# Side-chain preferences of a minibinder against a sigma-70 region 2 protein

A binder to this site must cover exposed aromatic and aliphatic side chains while accommodating the charged residues and backbone polar groups among them. Burying the former is generally favorable, whereas burying the latter without a partner is costly. The site belongs to an RNA polymerase sigma-70 region 2 domain-containing protein from Bacteroidota.

Target sequence: MNDILVDLKTESNIAFGKLYKDNFGKISKFVKNNGGNEDDAEDLFQEAMMILVNKLRQDEFRLFASINTYIYAICKNLWFKKLRNKNFQVSIDEIDKSDFRNSINESIEDEKSYLEKLKGYLSKITDHCNRLIHDIFFQEKEIEQIQKEYGYKSKHNAQNQKYKCVEQIRKIKEQEENIKK

Starting minibinder, 71 residues: MSEERRKQLMFLAIQLADNPPEFLLRRPAAVDDDGDREGPDDFIAKSMQVFSSMDPEALDELIAESQARLL

All structures and effects are computed rather than measured, with each effect resting on a structure prediction model's interface score. Every mutant is compared with the parent sequence, the best design up to that point. Residues belong to the binder unless assigned to the target.

## 1. p.Ile14Leu

Ile14, in helix 1, rests against target Tyr121, Ile169 and Lys173. Its isomer leucine ranks lower, and the mutant cannot be placed reliably. Since hydrophobicity hardly changes, the position of the side-chain branch probably matters.

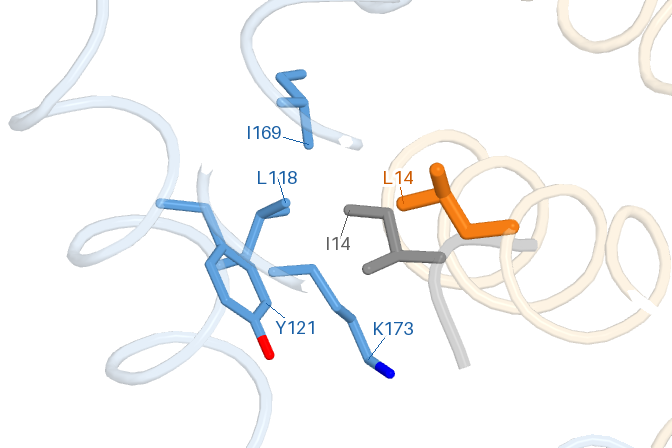
p.Ile14Leu overlaid on the parent pose near target Tyr121, Ile169 and Lys173, with the old side chain gray, the new one orange and target residues blue. These views use one predicted model apiece and draw its polar contacts as dashes; the discussion ignores those that don't recur across predictions.

## 2. p.Asp60Tyr + p.Ile63Tyr

In helix 4, Asp60 hydrogen-bonds to target Ser66 and Thr69, while Ile63 contacts target Phe64 and Ala65. The two tyrosines are predicted to destabilize the complex severely. No dependable binding mode emerges; lost hydrogen bonds, crowding or both may be responsible.

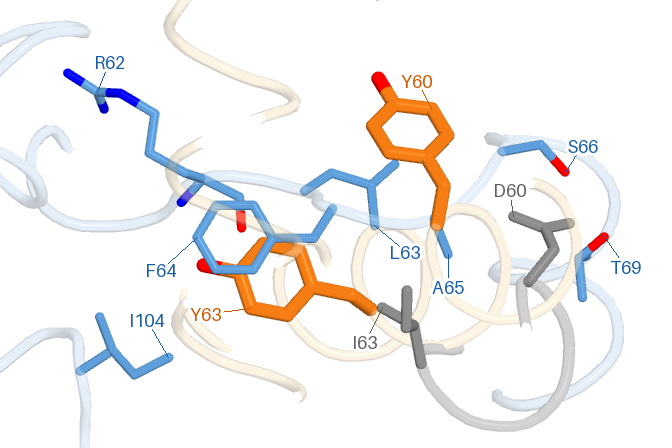
p.Asp60Tyr + p.Ile63Tyr overlaid on the parent pose beside target Phe64, Ala65, Ser66 and Thr69.

## 3. p.Ile14Leu + p.Glu38Asp

Leucine again replaces Ile14 beside target Ile169, now with a shortening of loop residue Glu38, whose backbone hydrogen-bonds to target Tyr163. The mutant is inferior by the score, and its placement is uncertain. Leucine alone could account for this, so the aspartate's effect remains unknown.

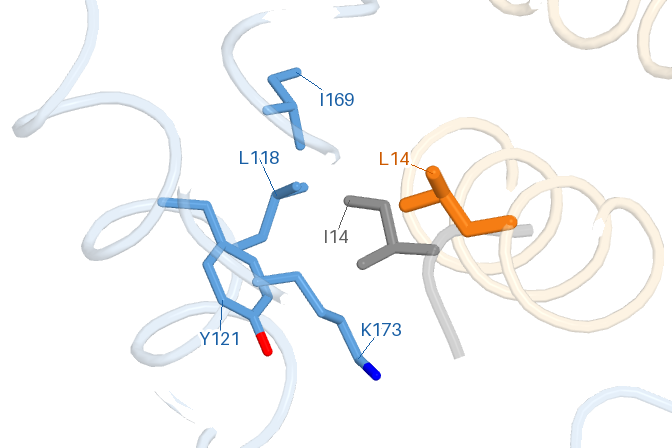
p.Ile14Leu superimposed on the parent pose among target Leu118, Tyr121, Ile169 and Lys173.

## 4. p.Arg5Gln + p.Ile14Tyr

Arg5 donates a hydrogen bond to the backbone of target Phe64, and Ile14 lies against target Tyr121 and Ile169. Changing both is predicted to be harmful and leaves the binding geometry unresolved. Glutamine may lack arginine's reach, or tyrosine may fit isoleucine's space poorly.

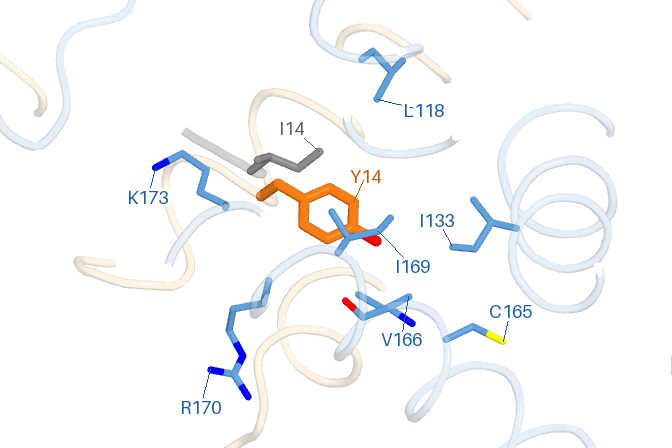
p.Ile14Tyr overlaid on the parent pose near target Val166, Ile169, Arg170 and Lys173.

## 5. p.Met10Ile

Met10, in helix 1, occupies a hydrophobic patch formed by target Ile133, Phe137 and Phe138. The isoleucine mutant ranks lower and has no well-defined pose. A shorter, β-branched side chain presumably covers this patch less fully.

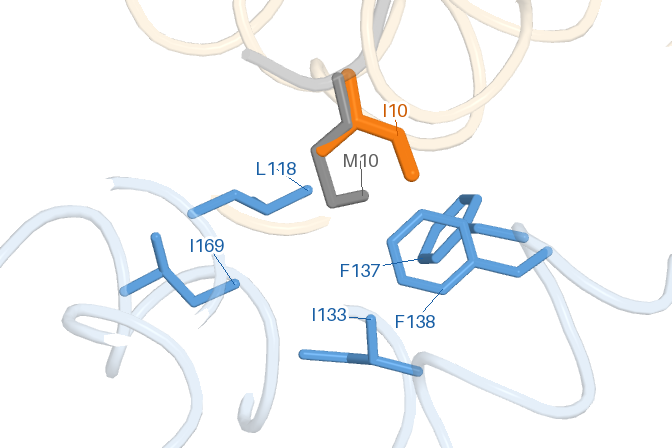
p.Met10Ile superimposed on the parent pose beside target Ile133, Phe137 and Phe138.

## 6. p.Ala64Leu + p.Leu71Phe

Ala64 faces target Thr69 and Tyr70, and the terminal Leu71 meets target Ile51, Lys55 and Ile74. Enlarging both is predicted to destabilize the complex. The modelled arrangement is too uncertain to interpret, although either site might lack room.

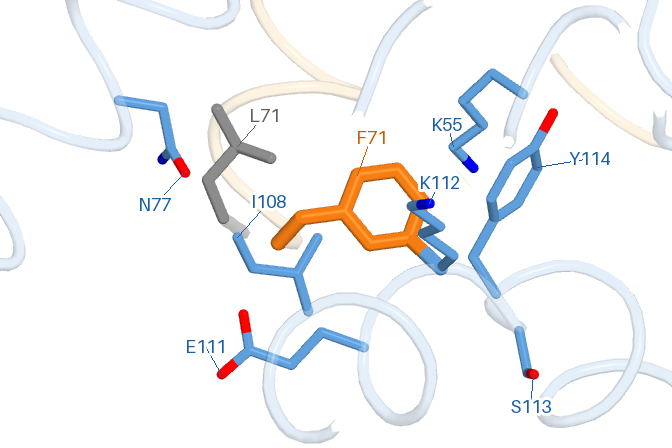
p.Leu71Phe with target Lys55, Asn77, Ile108 and Tyr114.

## 7. p.Met10Glu + p.Asp60Glu

Glutamate replaces both Met10, on target Phe137 and Phe138, and Asp60, the partner of target Ser66 and Thr69. The result is inferior by the score, without a trustworthy pose. Charge in a hydrophobic patch is probably costly, and the longer acid at position 60 may misalign its hydrogen bonds.

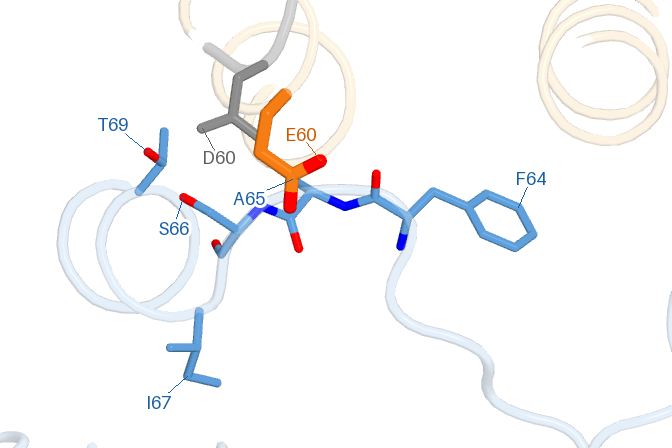
p.Asp60Glu overlaid on the parent pose near target Ala65, Ser66 and Thr69.

## 8. p.Asp42Ser + p.Gln67Val

Asp42, in helix 3, touches target Val166. Gln67, in helix 4, hydrogen-bonds to the backbone of target Arg62 and Phe64 and lies against target Tyr70. This mutant ranks far lower, and its contacts cannot be assigned with confidence. Valine's side chain cannot form glutamine's hydrogen bonds, a plausible cause, though the serine may contribute.

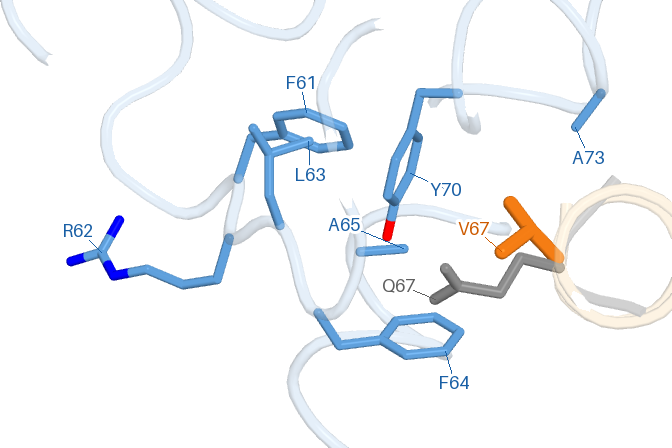
p.Gln67Val with target Arg62, Leu63, Phe64 and Tyr70.

## 9. p.Ala64Gly

This mutation removes the methyl group that Ala64 presents to target Thr69 and Tyr70. It is predicted to be harmless but offers no advantage, so the starting design remains the parent sequence. Glycine only grazes the target. Elsewhere, Arg37 gains a salt bridge to target Glu167, Asp41 approaches that same acid, and Pro40 leaves target Tyr163. The methyl apparently contributes little, or these shifts offset its loss.

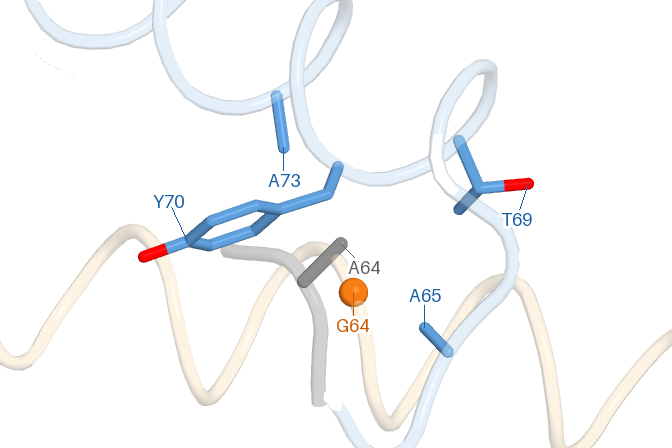
p.Ala64Gly beside target Ala65, Thr69, Tyr70 and Ala73.

## 10. p.Arg6Gly + p.Asp60Asn

Arg6 forms a salt bridge with target Glu140 and hydrogen-bonds to the backbone of target Phe137 and Phe138; Asp60 engages target Ser66 and Thr69. The double mutation is predicted to be harmful, and no reliable complex results. Glycine removes arginine's interactions and may loosen the helix, while neutral asparagine may accept hydrogen bonds less strongly.

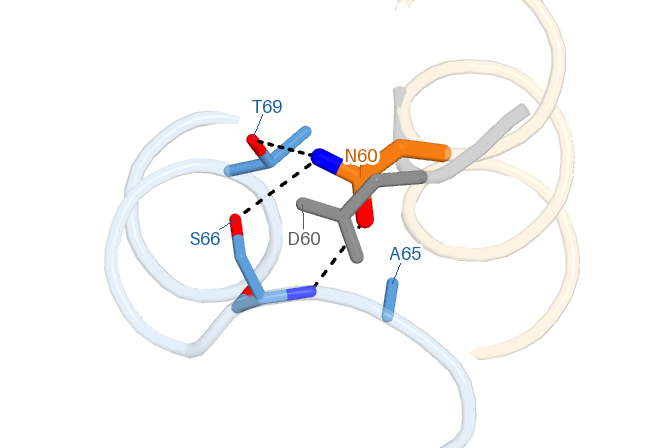
p.Asp60Asn with target Ala65, Ser66 and Thr69.

## 11. p.Met10Phe + p.Ile63Val

Met10 covers target Ile133, Phe137 and Phe138, and Ile63 adjoins target Phe64 and Ala65. Together the mutations are predicted to stabilize the complex, and both enter the parent sequence. Phe10 keeps methionine's partners and adds target Leu118, while Val63 retains isoleucine's. Elsewhere, Asp34 reaches target His156 and Ala45 meets target Phe137, to which Arg6 loses its hydrogen bond. Fuller aromatic packing is a likely explanation, although this mutant cannot separate the two mutations.

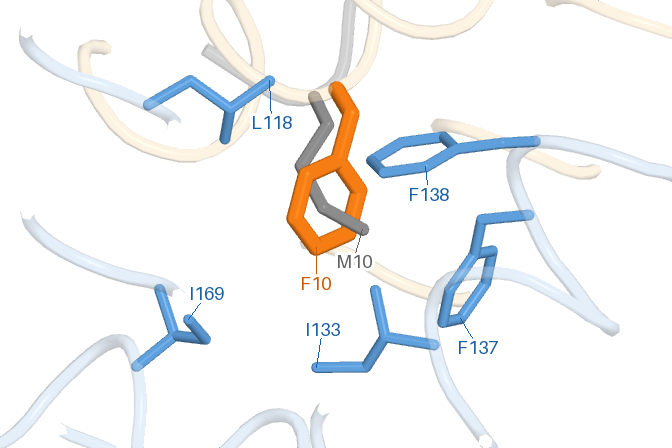
p.Met10Phe among target Leu118, Ile133, Phe137, Phe138 and Ile169.

## 12. p.Ala17Trp + p.Asp34Leu

Ala17, in helix 1, has no persistent partner, whereas loop residue Asp34 hydrogen-bonds to target His156. The mutant ranks lower. The binder adopts a different pose, with Trp17 against target Arg170 and Leu34 disengaged. The new contact seemingly fails to compensate for the rearrangement and the lost polar interaction.

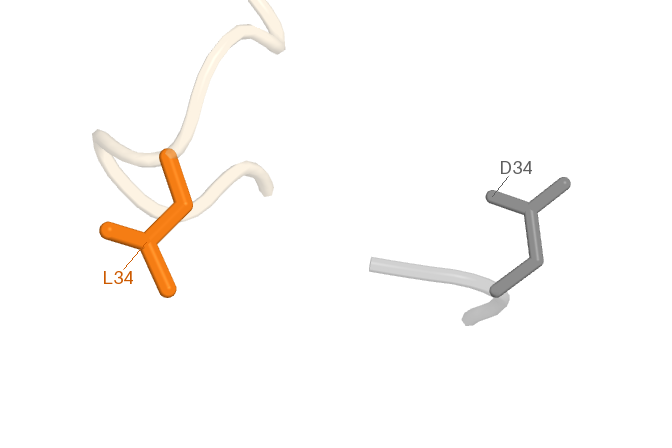
p.Asp34Leu, with the parent binder overlaid on the mutant's pose and no target residue near enough to draw.

## 13. p.Arg69Tyr

Arg69, in helix 4, only brushes target Asn77. The tyrosine mutant is far superior by the score and becomes the parent sequence. Tyr69 is just as peripheral, although the Ala68 backbone gains a hydrogen bond to target Asn77 and Asp34 loses its packing against target His156. These small changes do not explain so large an effect.

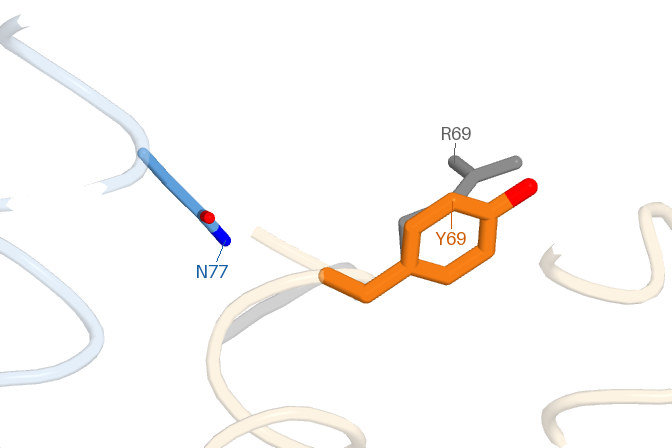
p.Arg69Tyr beside target Asn77.

## 14. p.Asp41Ala + p.Ala45Val

In helix 3, Asp41 makes no lasting contact, and Ala45 touches target Phe137 and Tyr163. The pair is predicted to be helpful and is carried forward. Ala41 settles against target Val166 and Glu167, and Val45 adds target Lys162. Asp32 gains a hydrogen bond to target Tyr163, Phe11 replaces Ile14 against target Tyr121, and Asp42 leaves target Val166. Removing an acid near a target glutamate and enlarging the nonpolar surface may both contribute.

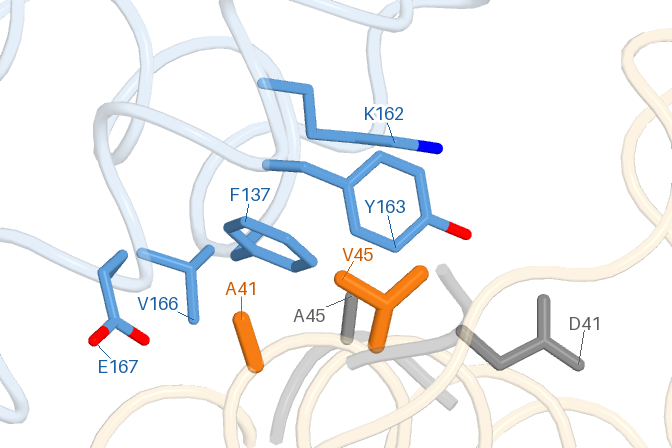
p.Asp41Ala + p.Ala45Val with target Phe137, Lys162, Tyr163, Val166 and Glu167.

## 15. p.Arg37Gly + p.Tyr69His

Loop residue Arg37 hydrogen-bonds to target Asn160 and leans on target Tyr163, while Tyr69 skims target Asn77. The mutant ranks about level with the parent sequence, which is retained. Both new residues make only marginal contact. Asp33 takes over from Asp32 at target Tyr163 and switches its salt bridge from target Lys155 to Lys162, suggesting that the loop compensates by rearranging.

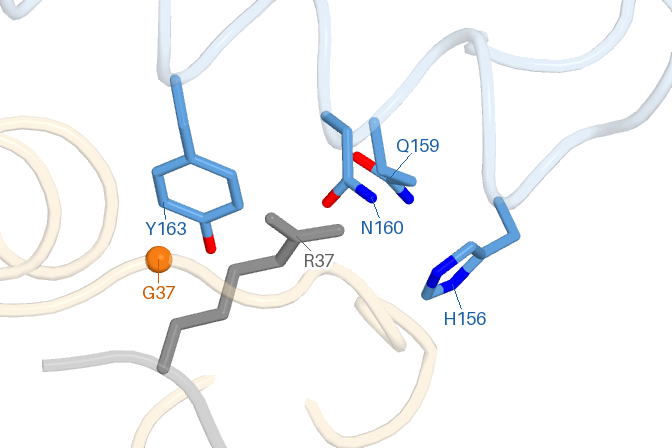
p.Arg37Gly near target His156, Gln159, Asn160 and Tyr163.

## 16. p.Phe10Met

Phe10 now contacts target Leu118, Ile133, Phe137, Phe138 and Ile169. Restoring methionine is predicted to destabilize the complex, so phenylalanine stays. Met10 misses target Leu118 and Ile169, although Glu4 gains a hydrogen bond to target Tyr114 and Val45 reaches target Val166. This single mutation isolates position 10 and supports the inference that the ring fills the patch better.

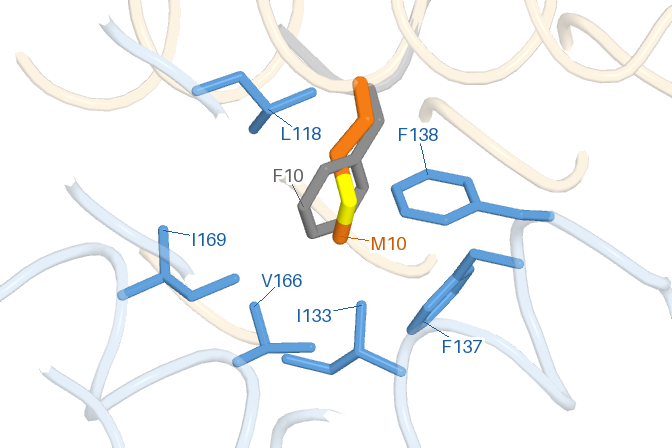
p.Phe10Met among target Leu118, Ile133, Phe137, Phe138 and Ile169.

## What the predictions favor

The best design is mutant 14, which carries p.Met10Phe + p.Asp41Ala + p.Ala45Val + p.Ile63Val + p.Arg69Tyr. It ranks far higher than the start, and its interface is confidently predicted.

Final sequence: MSEERRKQLFFLAIQLADNPPEFLLRRPAAVDDDGDREGPADFIVKSMQVFSSMDPEALDELVAESQAYLL

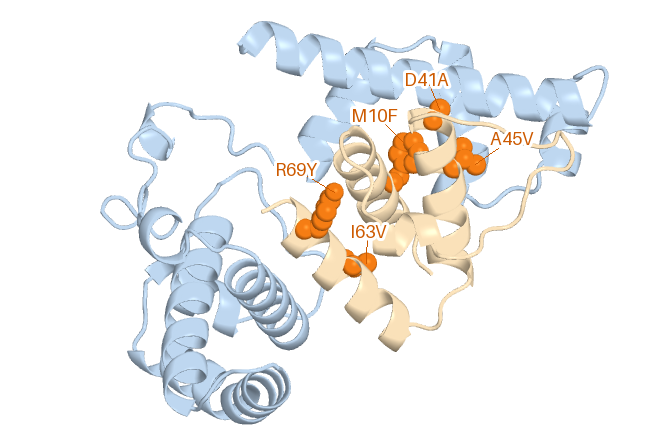
The final complex, with the target pale blue, the binder pale orange and side chains that differ from the start as orange spheres.

In helix 1, the predictions favor phenylalanine over methionine, and methionine over isoleucine, at position 10, facing target Phe137 and Phe138. At position 14 they prefer isoleucine to leucine, so shape appears to matter as well as hydrophobicity. In helix 3 they favor the small nonpolar pair Ala41 and Val45 along target Tyr163, Val166 and Glu167. Tyrosine is strongly preferred to arginine at position 69 for unclear reasons, and histidine may serve as well.

The modelled interface also rests on Arg5, Arg6, Asp60 and Gln67, which hydrogen-bond to the target backbone. Every mutant replacing one of them ranks lower, though always with a second mutation present. With the same caveat, the predictions disfavor charge at position 10, tyrosine at 14, and added bulk at 60 and 63 or at 64 and 71, while glycine is tolerated at 37 and 64. Overall, they favor closely fitted nonpolar side chains on the target's hydrophobic patches, bordered by polar side chains that satisfy its exposed backbone.